The target is a helix-turn-helix transcriptional regulator from Actinomycetes, or possibly one domain of it: MTTTSQENTRAILTNQDLADRLQMPEQTLAIWRMKGYGPRFFKAGRYVRYRLADVLAWELEQLEATA

The starting binder is an antibody Fv: VH: EVQLVESGGGLVQPGGSLRLSCAASGLTISDNSMSWVRQAPGKGLEWVSVFAKNGNTYNADSVKGRFTISRDNSKNTLYLQMNSLRAEDTAVYYCARGLNQVAMDVWGQGTTVTVSS VL: DIQMTQSPSSLSASVGDRVTITCRASQSFISYLNWYQQKPGKAPKLLIYAAIFLGSGVPSRFSGSGSGTDFTLTISSLQPEDFAIYYCQEFDVQTNRRTFGPGTKVDIK

This is the structural model for those sequences.
């Protein structure tokens, strides 16, 4: 689980994975989703998931804007 | 057409100084992060310095205190002032434009600096 | 500074082969991994940025993957024009520093 999903093939992030990546509380990400802010996400049943490509695209957009 | 052209390289003795220039066309230097990257003969690439989009500058540890990156927006030109040059500074020096500040997508053809006694 | 490695240091392959090059960054909190191609006597050319995005005008046979500390550049079908040295490069957001890997030389048989 952890080793394979953490190596170089991880294309889907959980809410916790994104929280760890951005060093933000999971609760903040939940608020962002409610407000329509942050990376695009999808739901697998009741679980929130992020595609790595959508996370990276959003991050690059933030870096461009804060210059 | 987007183009970066470096100039100002040459032969200099250890302890000497040089100023490199990078003239841009087809892009505006002040709208972009701009870097200097060097390559010693037969060696790999080494990042040297960046003029970041937020106006701050950053240098690699190997050149800190000796090299100063700057720009003249009215001339659309990036500069690298190199002081206290050492033999290990011998390299081809490229300037490059940042893509989203994270990568370097436009490169010049380089200018050669040789530091020898 | 981050110590980066690339594997292999060199390889030879035939036209049409699938080629895989790996890059290992030492560790970073928030960073972005890019791939460059450099042909003899030429400036580097960006291939992949932020691990997975193709640079402008880059053929689709090039792809990138990975996250964290382990990254891969793949050439799905090697072409004669792909003879070059390939460098990975990490951008560290916190320090604004960039570090290049040592390079991987790809020769065409």
């Amino acid at each position: 689980m952890t080793t394979t999903s953490q190596e170089n093939t991880r294309a889907i992030l959980t809410n916790q994975d994104l929280a760890d990546r951005l060093q933000m509380p999971e609760q903040t990400l939940a608020i962002w989703r409610m407000k329509g802010y942050g990376p695009r996400f999808f739901k697998a049943g009741r679980y929130v998931r992020y595609r790595l490509a959508d996370v990276l695209a959003w991050e690059l957009e933030q870096l461009e804007a804060t210059a | 057409e987007v183009q970066l052209v470096e100039s100002g390289g040459g032969l200099v003795q250890p302890g000497g100084s040089l100023r490199l220039s990078c003239a841009a066309s087809g892009l505006t230097i002040s709208d972009n992060s701009m870097s200097w990257v060097r390559q010693a003969p037969g060696k790999g690439l080494e990042w040297v310095s960046v003029f970041a989009k937020n106006g701050n500058t950053y240098n690699a540890d190997s050149v800190k205190g000796r090299f100063t990156i700057s720009r003249d927006n009215s001339k659309n030109t990036l500069y690298l002032q190199m002081n206290s040059l050492r033999a290990e500074d011998t390299a081809v020096y490229y300037c490059a434009r940042g893509l989203n500040q994270v990568a370097m997508d436009v490169w010049g053809q380089g200018t050669t600096v040789t530091v020898s006694s | 500074d981050i110590q980066m490695t690339q594997s292999p240091s060199s390889l030879s392959a035939s036209v049409g082969d699938r080629v895989t090059i790996t890059c290992r960054a030492s560790q970073s909190f928030i960073s972005y991994l890019n791939w460059y191609q450099q042909k003899p006597g030429k400036a580097p050319k960006l291939l992949i940025y932020a691990a997975i995005f193709l640079g402008s005008g880059v053929p689709s046979r090039f792809s990138g993957s990975g996250s964290g500390t382990d990254f891969t550049l793949t050439i799905s079908s090697l072409q004669p024009e792909d003879f070059a040295i390939y460098y990975c490069q990490e951008f560290d957001v916190q320090t604004n520093r960039r570090t290049f890997g040592p390079g991987t030389k790809v020769d065409i048989k």

Binder residues carry H: or L: for the heavy or light chain, and unprefixed residues belong to the target. Numbering runs sequentially along each chain. All the structures and binding outcomes here come from computation, and none from measurement.

The site centers on a target helix that displays Leu56, Leu60 and Leu63 beside the acidic Glu59 and Glu64. The light chain covers these leucines, while the heavy chain meets the stretch from Leu60 to the terminal Ala67. Each trial is compared with the working design, the best so far.

The first trial pairs L:F53L with L:D92N. L:Phe53, in CDR-L2, lies across Ala53, Leu56, Ala57 and Leu60, while L:Asp92, in CDR-L3, has no stable contact. Is this variant an upgrade or a downgrade for binding?

Result: A predicted downgrade. L:Leu53 keeps only Leu56, L:Asn92 stays unengaged, and the pose shifts, parting L:Phe29 from Gln23 and L:Tyr32 from Leu56. Leucine probably cannot cover the nonpolar surface that the flat ring spans, though the two mutations are not tested separately.

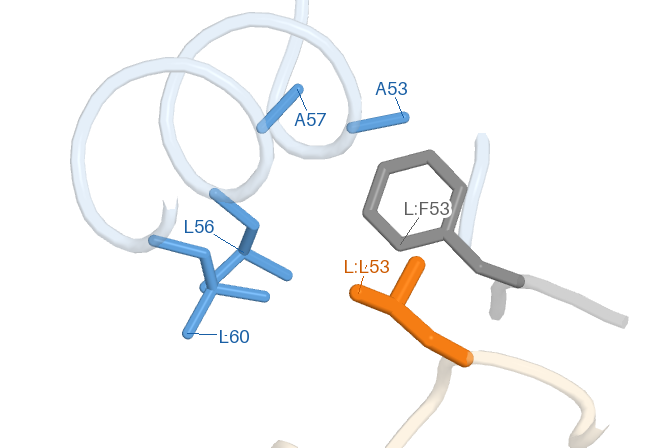
L:F53L beside Ala53, Leu56, Ala57 and Leu60, with the old side chain gray, the new one orange and target residues blue. Here and below, any dashes link polar atoms that lie close in one sampled model; the text goes by what most predictions agree on, which may be fewer bonds.

Consider L:F29H with L:Y32P, both in CDR-L1. L:Phe29 rests against Gln23, and L:Tyr32 touches Leu56, Leu60 and Leu63 while hydrogen bonding to Glu59. Does the pair compromise binding relative to the working design?

Result: Yes, severely, in the prediction. No reliable pose emerges, so new contacts cannot be read. Proline has neither the aromatic ring nor the hydroxyl of tyrosine, and it may also distort the loop.

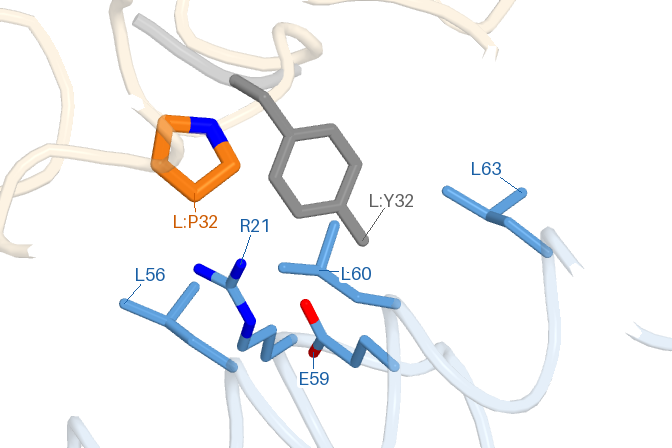
L:Y32P overlaid on the working design's pose, near Leu56, Glu59, Leu60 and Leu63.

Now take L:I30L, L:S31N and L:Y32Q. L:Ile30 and L:Ser31 only graze Arg21, whereas L:Tyr32 engages the leucines and Glu59. Is binding impaired?

Result: Yes, predicted binding is greatly impaired, and the binder's placement is uncertain. Glutamine can form hydrogen bonds but offers the leucines no broad face, which may explain part of the loss.

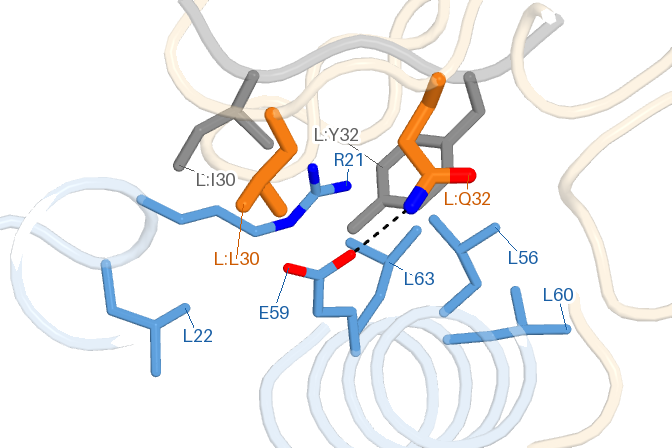
L:Y32Q and L:I30L with Arg21, Leu22, Leu56, Glu59, Leu60 and Leu63.

Suppose L:Y49W accompanies L:F53L. The framework residue L:Tyr49 leans on Leu60, which is also part of the patch under L:Phe53. Should we expect an upgrade or a downgrade?

Result: A large computed downgrade, with no dependable pose. The loss exceeds that of the earlier L:F53L variant, suggesting that bulky tryptophan fits poorly beside Leu60.

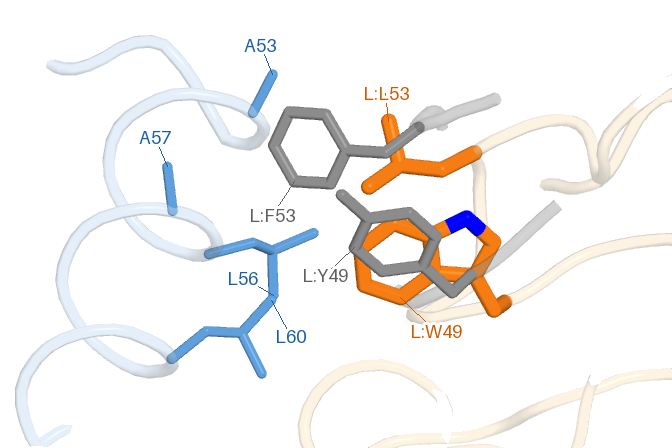
L:F53L and L:Y49W beside Ala53, Leu56, Ala57 and Leu60.

Another trial combines L:F29W, L:Y32L and L:Y49R. The original rings contact Gln23, the leucines with Glu59, and Leu60, respectively. Does replacing them compromise binding?

Result: Yes, modelled binding falls sharply, and the complex has no trustworthy arrangement. Leucine cannot hydrogen bond to Glu59, and arginine brings charge to a nonpolar contact, but any of the mutations could contribute.

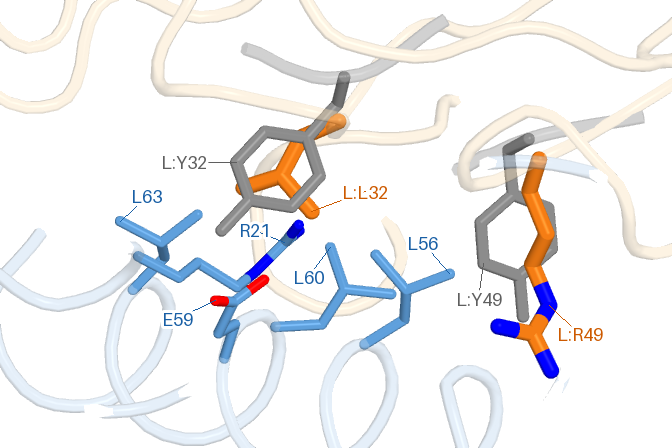
L:Y32L and L:Y49R near Leu56, Glu59, Leu60 and Leu63.

On the heavy chain come H:N54K and H:V102N. H:Asn54, in CDR-H2, shares a backbone-to-backbone hydrogen bond with Ala67, and H:Val102, in CDR-H3, sits against Leu60. Is binding impaired by these mutations?

Result: Yes, it is predicted to suffer badly, and the new contacts are unknown. One plausible cause is that polar asparagine makes a poor partner for Leu60, although the lysine may share the blame.

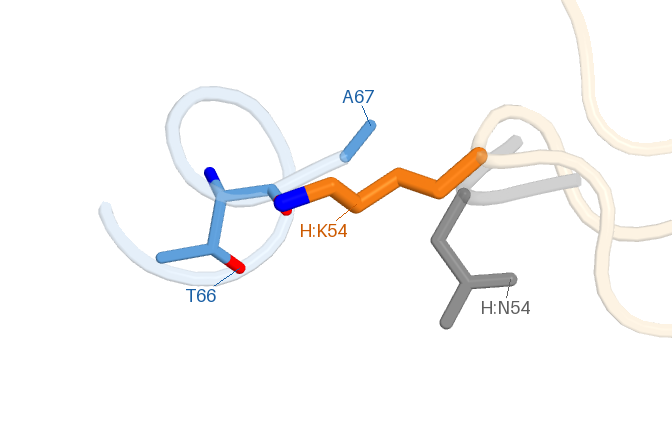
H:N54K superimposed on the working design's pose, beside Thr66 and Ala67.

Next are H:N54D, L:F29I and L:I52L. H:Asn54 bonds to the Ala67 backbone, L:Phe29 meets Gln23, and L:Ile52, in CDR-L2, touches Ala53 and Leu56. For binding, is this an upgrade or a downgrade?

Result: Neither; the prediction is a sideways move, and the working design stays. H:Asp54 and L:Ile29 hold no lasting contacts, while L:Leu52 keeps Ala53 and Leu56 and adds the target's Leu52. Either the lost contacts matter little or the added packing offsets them.

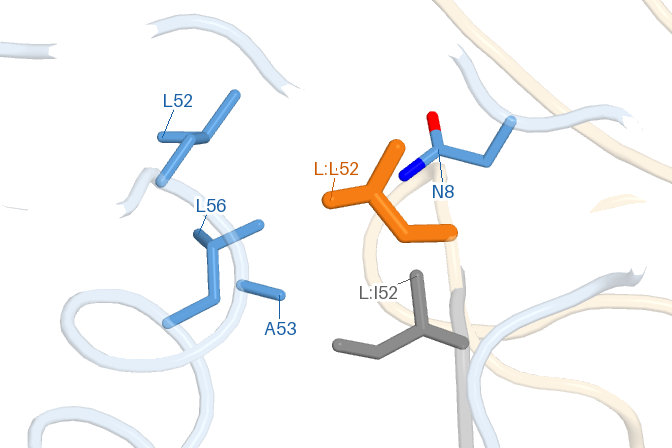
L:I52L among the target's Asn8, Leu52, Ala53 and Leu56.

L:F29I and L:I52L appear again, now with L:Y32K. Besides the contacts with Gln23, Ala53 and Leu56, this involves the tyrosine's hold on the leucines and Glu59. Does the combination compromise binding?

Result: Yes, heavily, according to the model, which finds no convincing pose. Since the other two mutations were just tolerated, L:Y32K is the likely cause. Lysine could in principle pair with Glu59, but charge seems no substitute for the ring.

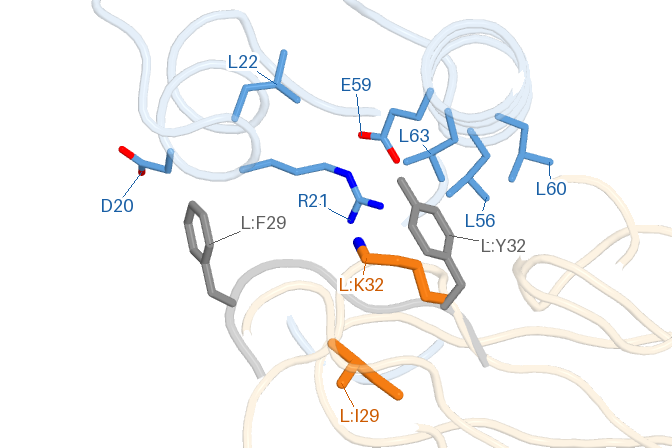
L:Y32K and L:F29I laid over the working design's pose, with Arg21, Leu22, Glu59 and Leu60 among the residues drawn.

What about L:F29L, L:I30A and L:I52L? L:Phe29 lies against Gln23, L:Ile30 brushes Arg21, and L:Ile52 meets Ala53 and Leu56. Is binding impaired?

Result: Yes, it is predicted to weaken. L:Leu29 loses Gln23, L:Ala30 makes a backbone hydrogen bond to Arg21, and L:Leu52 again adds the target's Leu52. The contacts do not readily explain the loss, though the smaller side chains may support CDR-L1 less well.

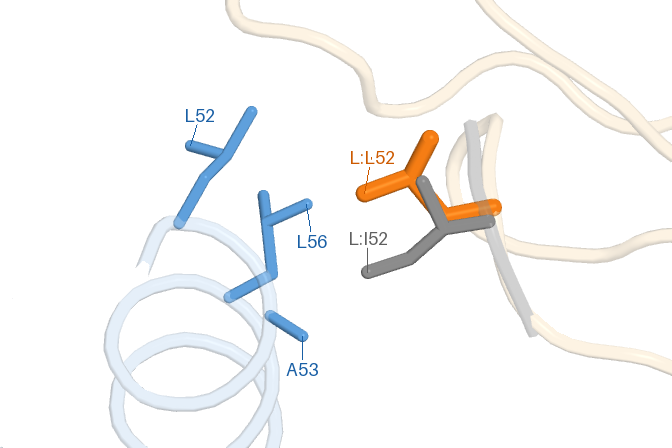
L:I52L with the target's Leu52, Ala53 and Leu56.

Take H:K53R, L:S31N and L:F53Y together. H:Lys53, in CDR-H2, forms a salt bridge with Glu64 and touches Ala67. L:Ser31 skims Arg21, and L:Phe53 covers the patch from Ala53 to Leu60. Upgrade or downgrade?

Result: A steep downgrade in predicted binding, without a credible pose. Each mutation looks conservative, yet arginine changes the geometry of a salt bridge, and tyrosine may push a hydroxyl into nonpolar surroundings.

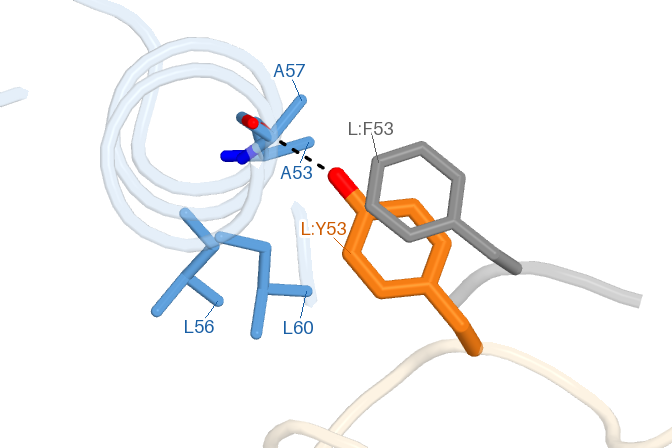
L:F53Y beside Ala53, Leu56, Ala57 and Leu60.

Now H:N100L joins L:A51G and L:F53L. H:Asn100, in CDR-H3, touches Leu60. In CDR-L2, L:Ala51 has no regular partner, and L:Phe53 spans its alanine and leucine patch. Do these mutations compromise binding?

Result: Yes, computed binding declines. H:Leu100 reaches Leu60 and Glu64, L:Gly51 is unengaged, and L:Leu53 retains only Ala53. The pose moves, and L:Tyr32 loses Leu63. As in the first trial, removing the phenyl ring may unseat the light chain.

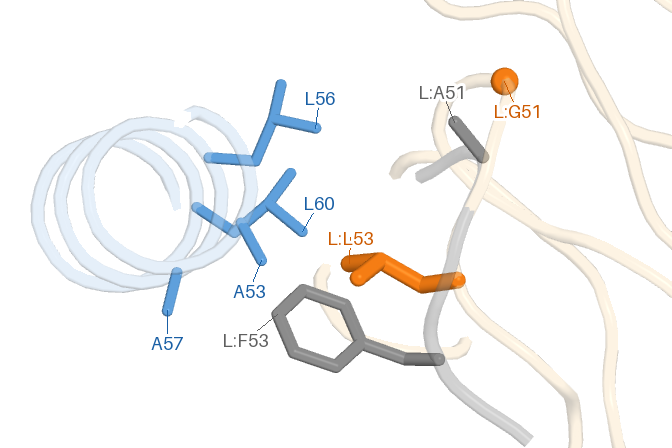
L:F53L and L:A51G near Ala53, Leu56, Ala57 and Leu60.

With L:F29Y and L:Y32F, the ring against Gln23 gains a hydroxyl, and the ring on the leucines gives up the one that bonds to Glu59. Is binding impaired by the exchange?

Result: Yes, in the model it is. L:Tyr29 has no persistent contact. L:Phe32 touches Glu59, Leu60 and Leu63, but the hydrogen bond and Leu56 contact are gone. The loss is milder than with other L:Tyr32 replacements, suggesting that the ring does much of the work and the hydroxyl may add to it.

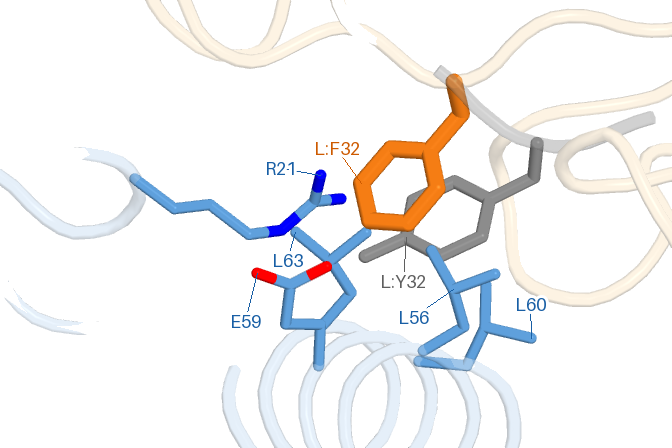
L:Y32F with Arg21, Leu56, Glu59, Leu60 and Leu63.

Here H:N100L and L:F53L come with H:I29L. H:Asn100 and L:Phe53 both contact Leu60, the latter also Ala53, Leu56 and Ala57, while H:Ile29, in CDR-H1, has no steady partner. Is this an upgrade or a downgrade?

Result: A predicted downgrade, with a pose too uncertain to interpret. Every variant carrying L:F53L has fared worse, which points to that mutation without isolating it.

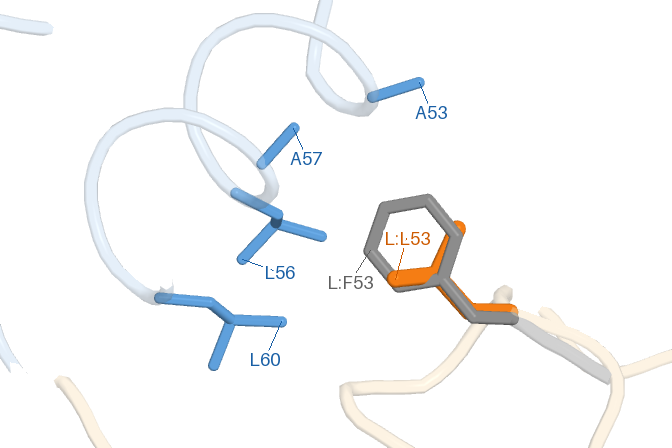
L:F53L placed on the working design's pose, beside Ala53, Leu56, Ala57 and Leu60.

Consider H:N54T with L:F53Y. H:Asn54 makes the backbone bond to Ala67, and L:Phe53 occupies the nonpolar patch around Ala57. Does this pair compromise binding?

Result: Yes, expected binding is far poorer, and no pose is well supported. H:Asn54 has been replaced once without a net cost, whereas both L:F53Y variants fare badly. The added hydroxyl is therefore the stronger suspect, perhaps because it finds no polar partner.

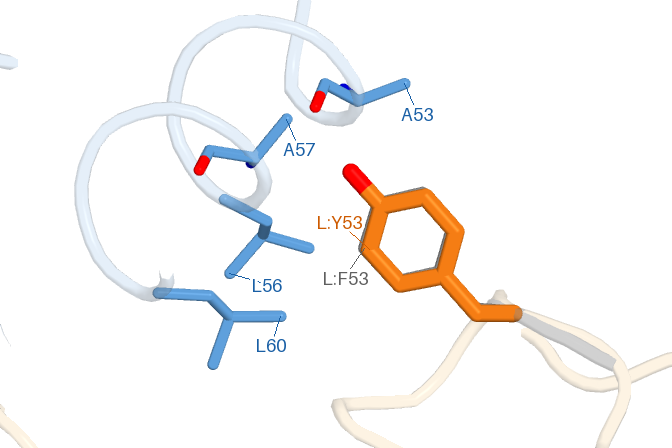
L:F53Y overlaid on the working design's pose, with Ala53, Leu56, Ala57 and Leu60.

L:I30R, L:A51M and L:R98W place one mutation in each light-chain CDR. L:Ile30 only just reaches Arg21, and neither L:Ala51 nor L:Arg98 consistently meets the target. Is binding impaired?

Result: Not at all; predicted binding is enhanced, and all three mutations enter the working design. L:Met51 now presses on Leu56, while L:Arg30 and L:Trp98 make no stable contact. H:Asn54 gains packing against Ala67, although L:Tyr32 loses Leu56 and H:Gln101 loses its hydrogen bond to the Leu63 backbone. Flexible, nonpolar methionine plausibly fills space that alanine cannot reach, but the gain belongs to the set.

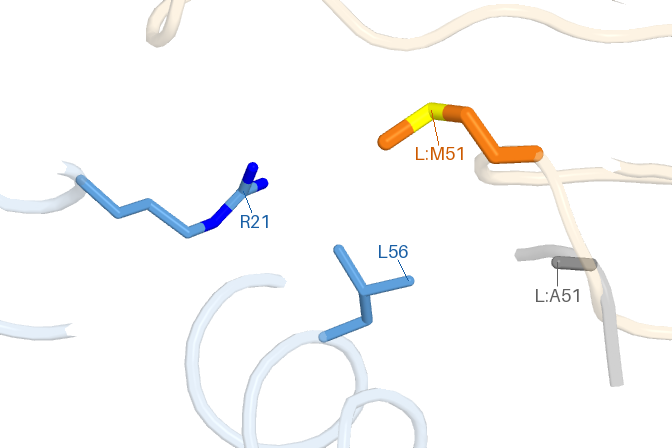
L:A51M with Arg21 and Leu56.

On this background come H:A52Q, in CDR-H2, and H:G98L, in CDR-H3. Neither original residue has a lasting contact with the target. For binding, is the variant an upgrade or a downgrade?

Result: A predicted upgrade, and both mutations are kept. The new residues make no steady contact either, but H:Gln101 now lies against Leu63 and Ala67 and hydrogen bonds to Glu64. The effect appears indirect, perhaps through larger side chains bracing the heavy-chain loops.

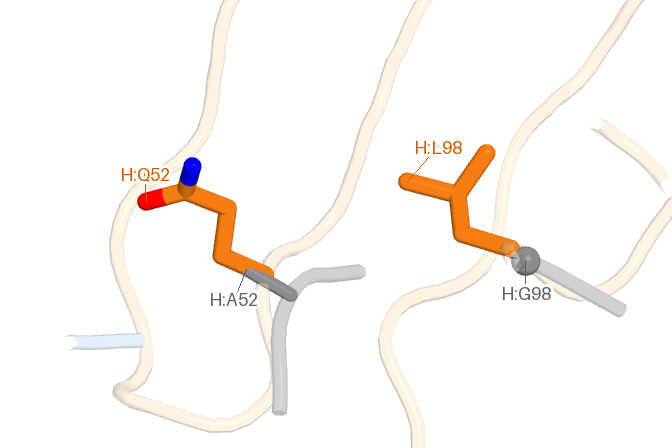
H:A52Q and H:G98L, with no target residue near enough to be drawn.

The best design overall carries L:I30R, L:A51M, L:R98W, H:A52Q and H:G98L: VH: EVQLVESGGGLVQPGGSLRLSCAASGLTISDNSMSWVRQAPGKGLEWVSVFQKNGNTYNADSVKGRFTISRDNSKNTLYLQMNSLRAEDTAVYYCARLLNQVAMDVWGQGTTVTVSS VL: DIQMTQSPSSLSASVGDRVTITCRASQSFRSYLNWYQQKPGKAPKLLIYAMIFLGSGVPSRFSGSGSGTDFTLTISSLQPEDFAIYYCQEFDVQTNRWTFGPGTKVDIK

It is predicted to bind far better than the start, and its interface is modelled with confidence. Here L:Phe29 lies along Arg21, Leu22 and Gln23, and L:Val93 touches Leu63. The light chain also reaches the target's N-terminal helix: L:Ile52 meets Asn8 and Thr9, L:Ser63 meets Ser5, and backbone hydrogen bonds link L:Ile52 to Ser5 and L:Gly64 to Asn8.

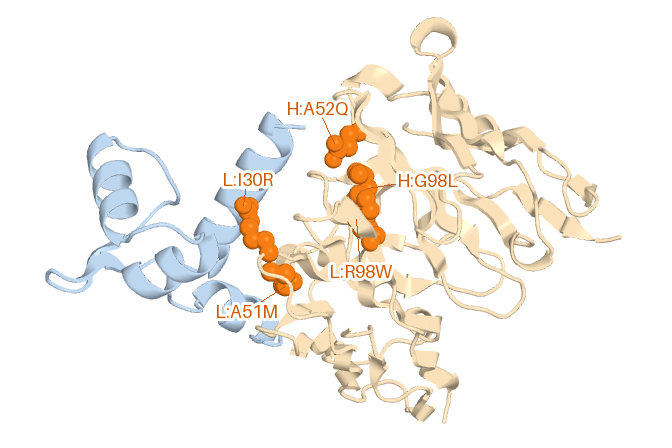
The whole final complex, with the target pale blue, the binder pale orange and side chains that differ from the start as orange spheres.

So what does this target want from a binder? The predictions favor nonpolar cover for Leu56, Leu60 and Leu63, with polar partners for the glutamates alongside. That means a plain aromatic ring at L:Phe53, a ring with a hydroxyl for Glu59 at L:Tyr32, and L:Tyr49 and H:Val102 retained around Leu60. In the best design, L:Met51 adds nonpolar reach toward Leu56, while H:Lys53 and H:Gln101 offer Glu64 a charge and a hydrogen bond.

The predictions disfavor variants that replace L:Tyr32, shrink or hydroxylate L:Phe53, or add polarity or charge beside Leu60. Because the mutations always come in groups, these preferences remain inferences. The computed gains come from keeping the central aromatic residues and changing positions that had little or no contact with the target.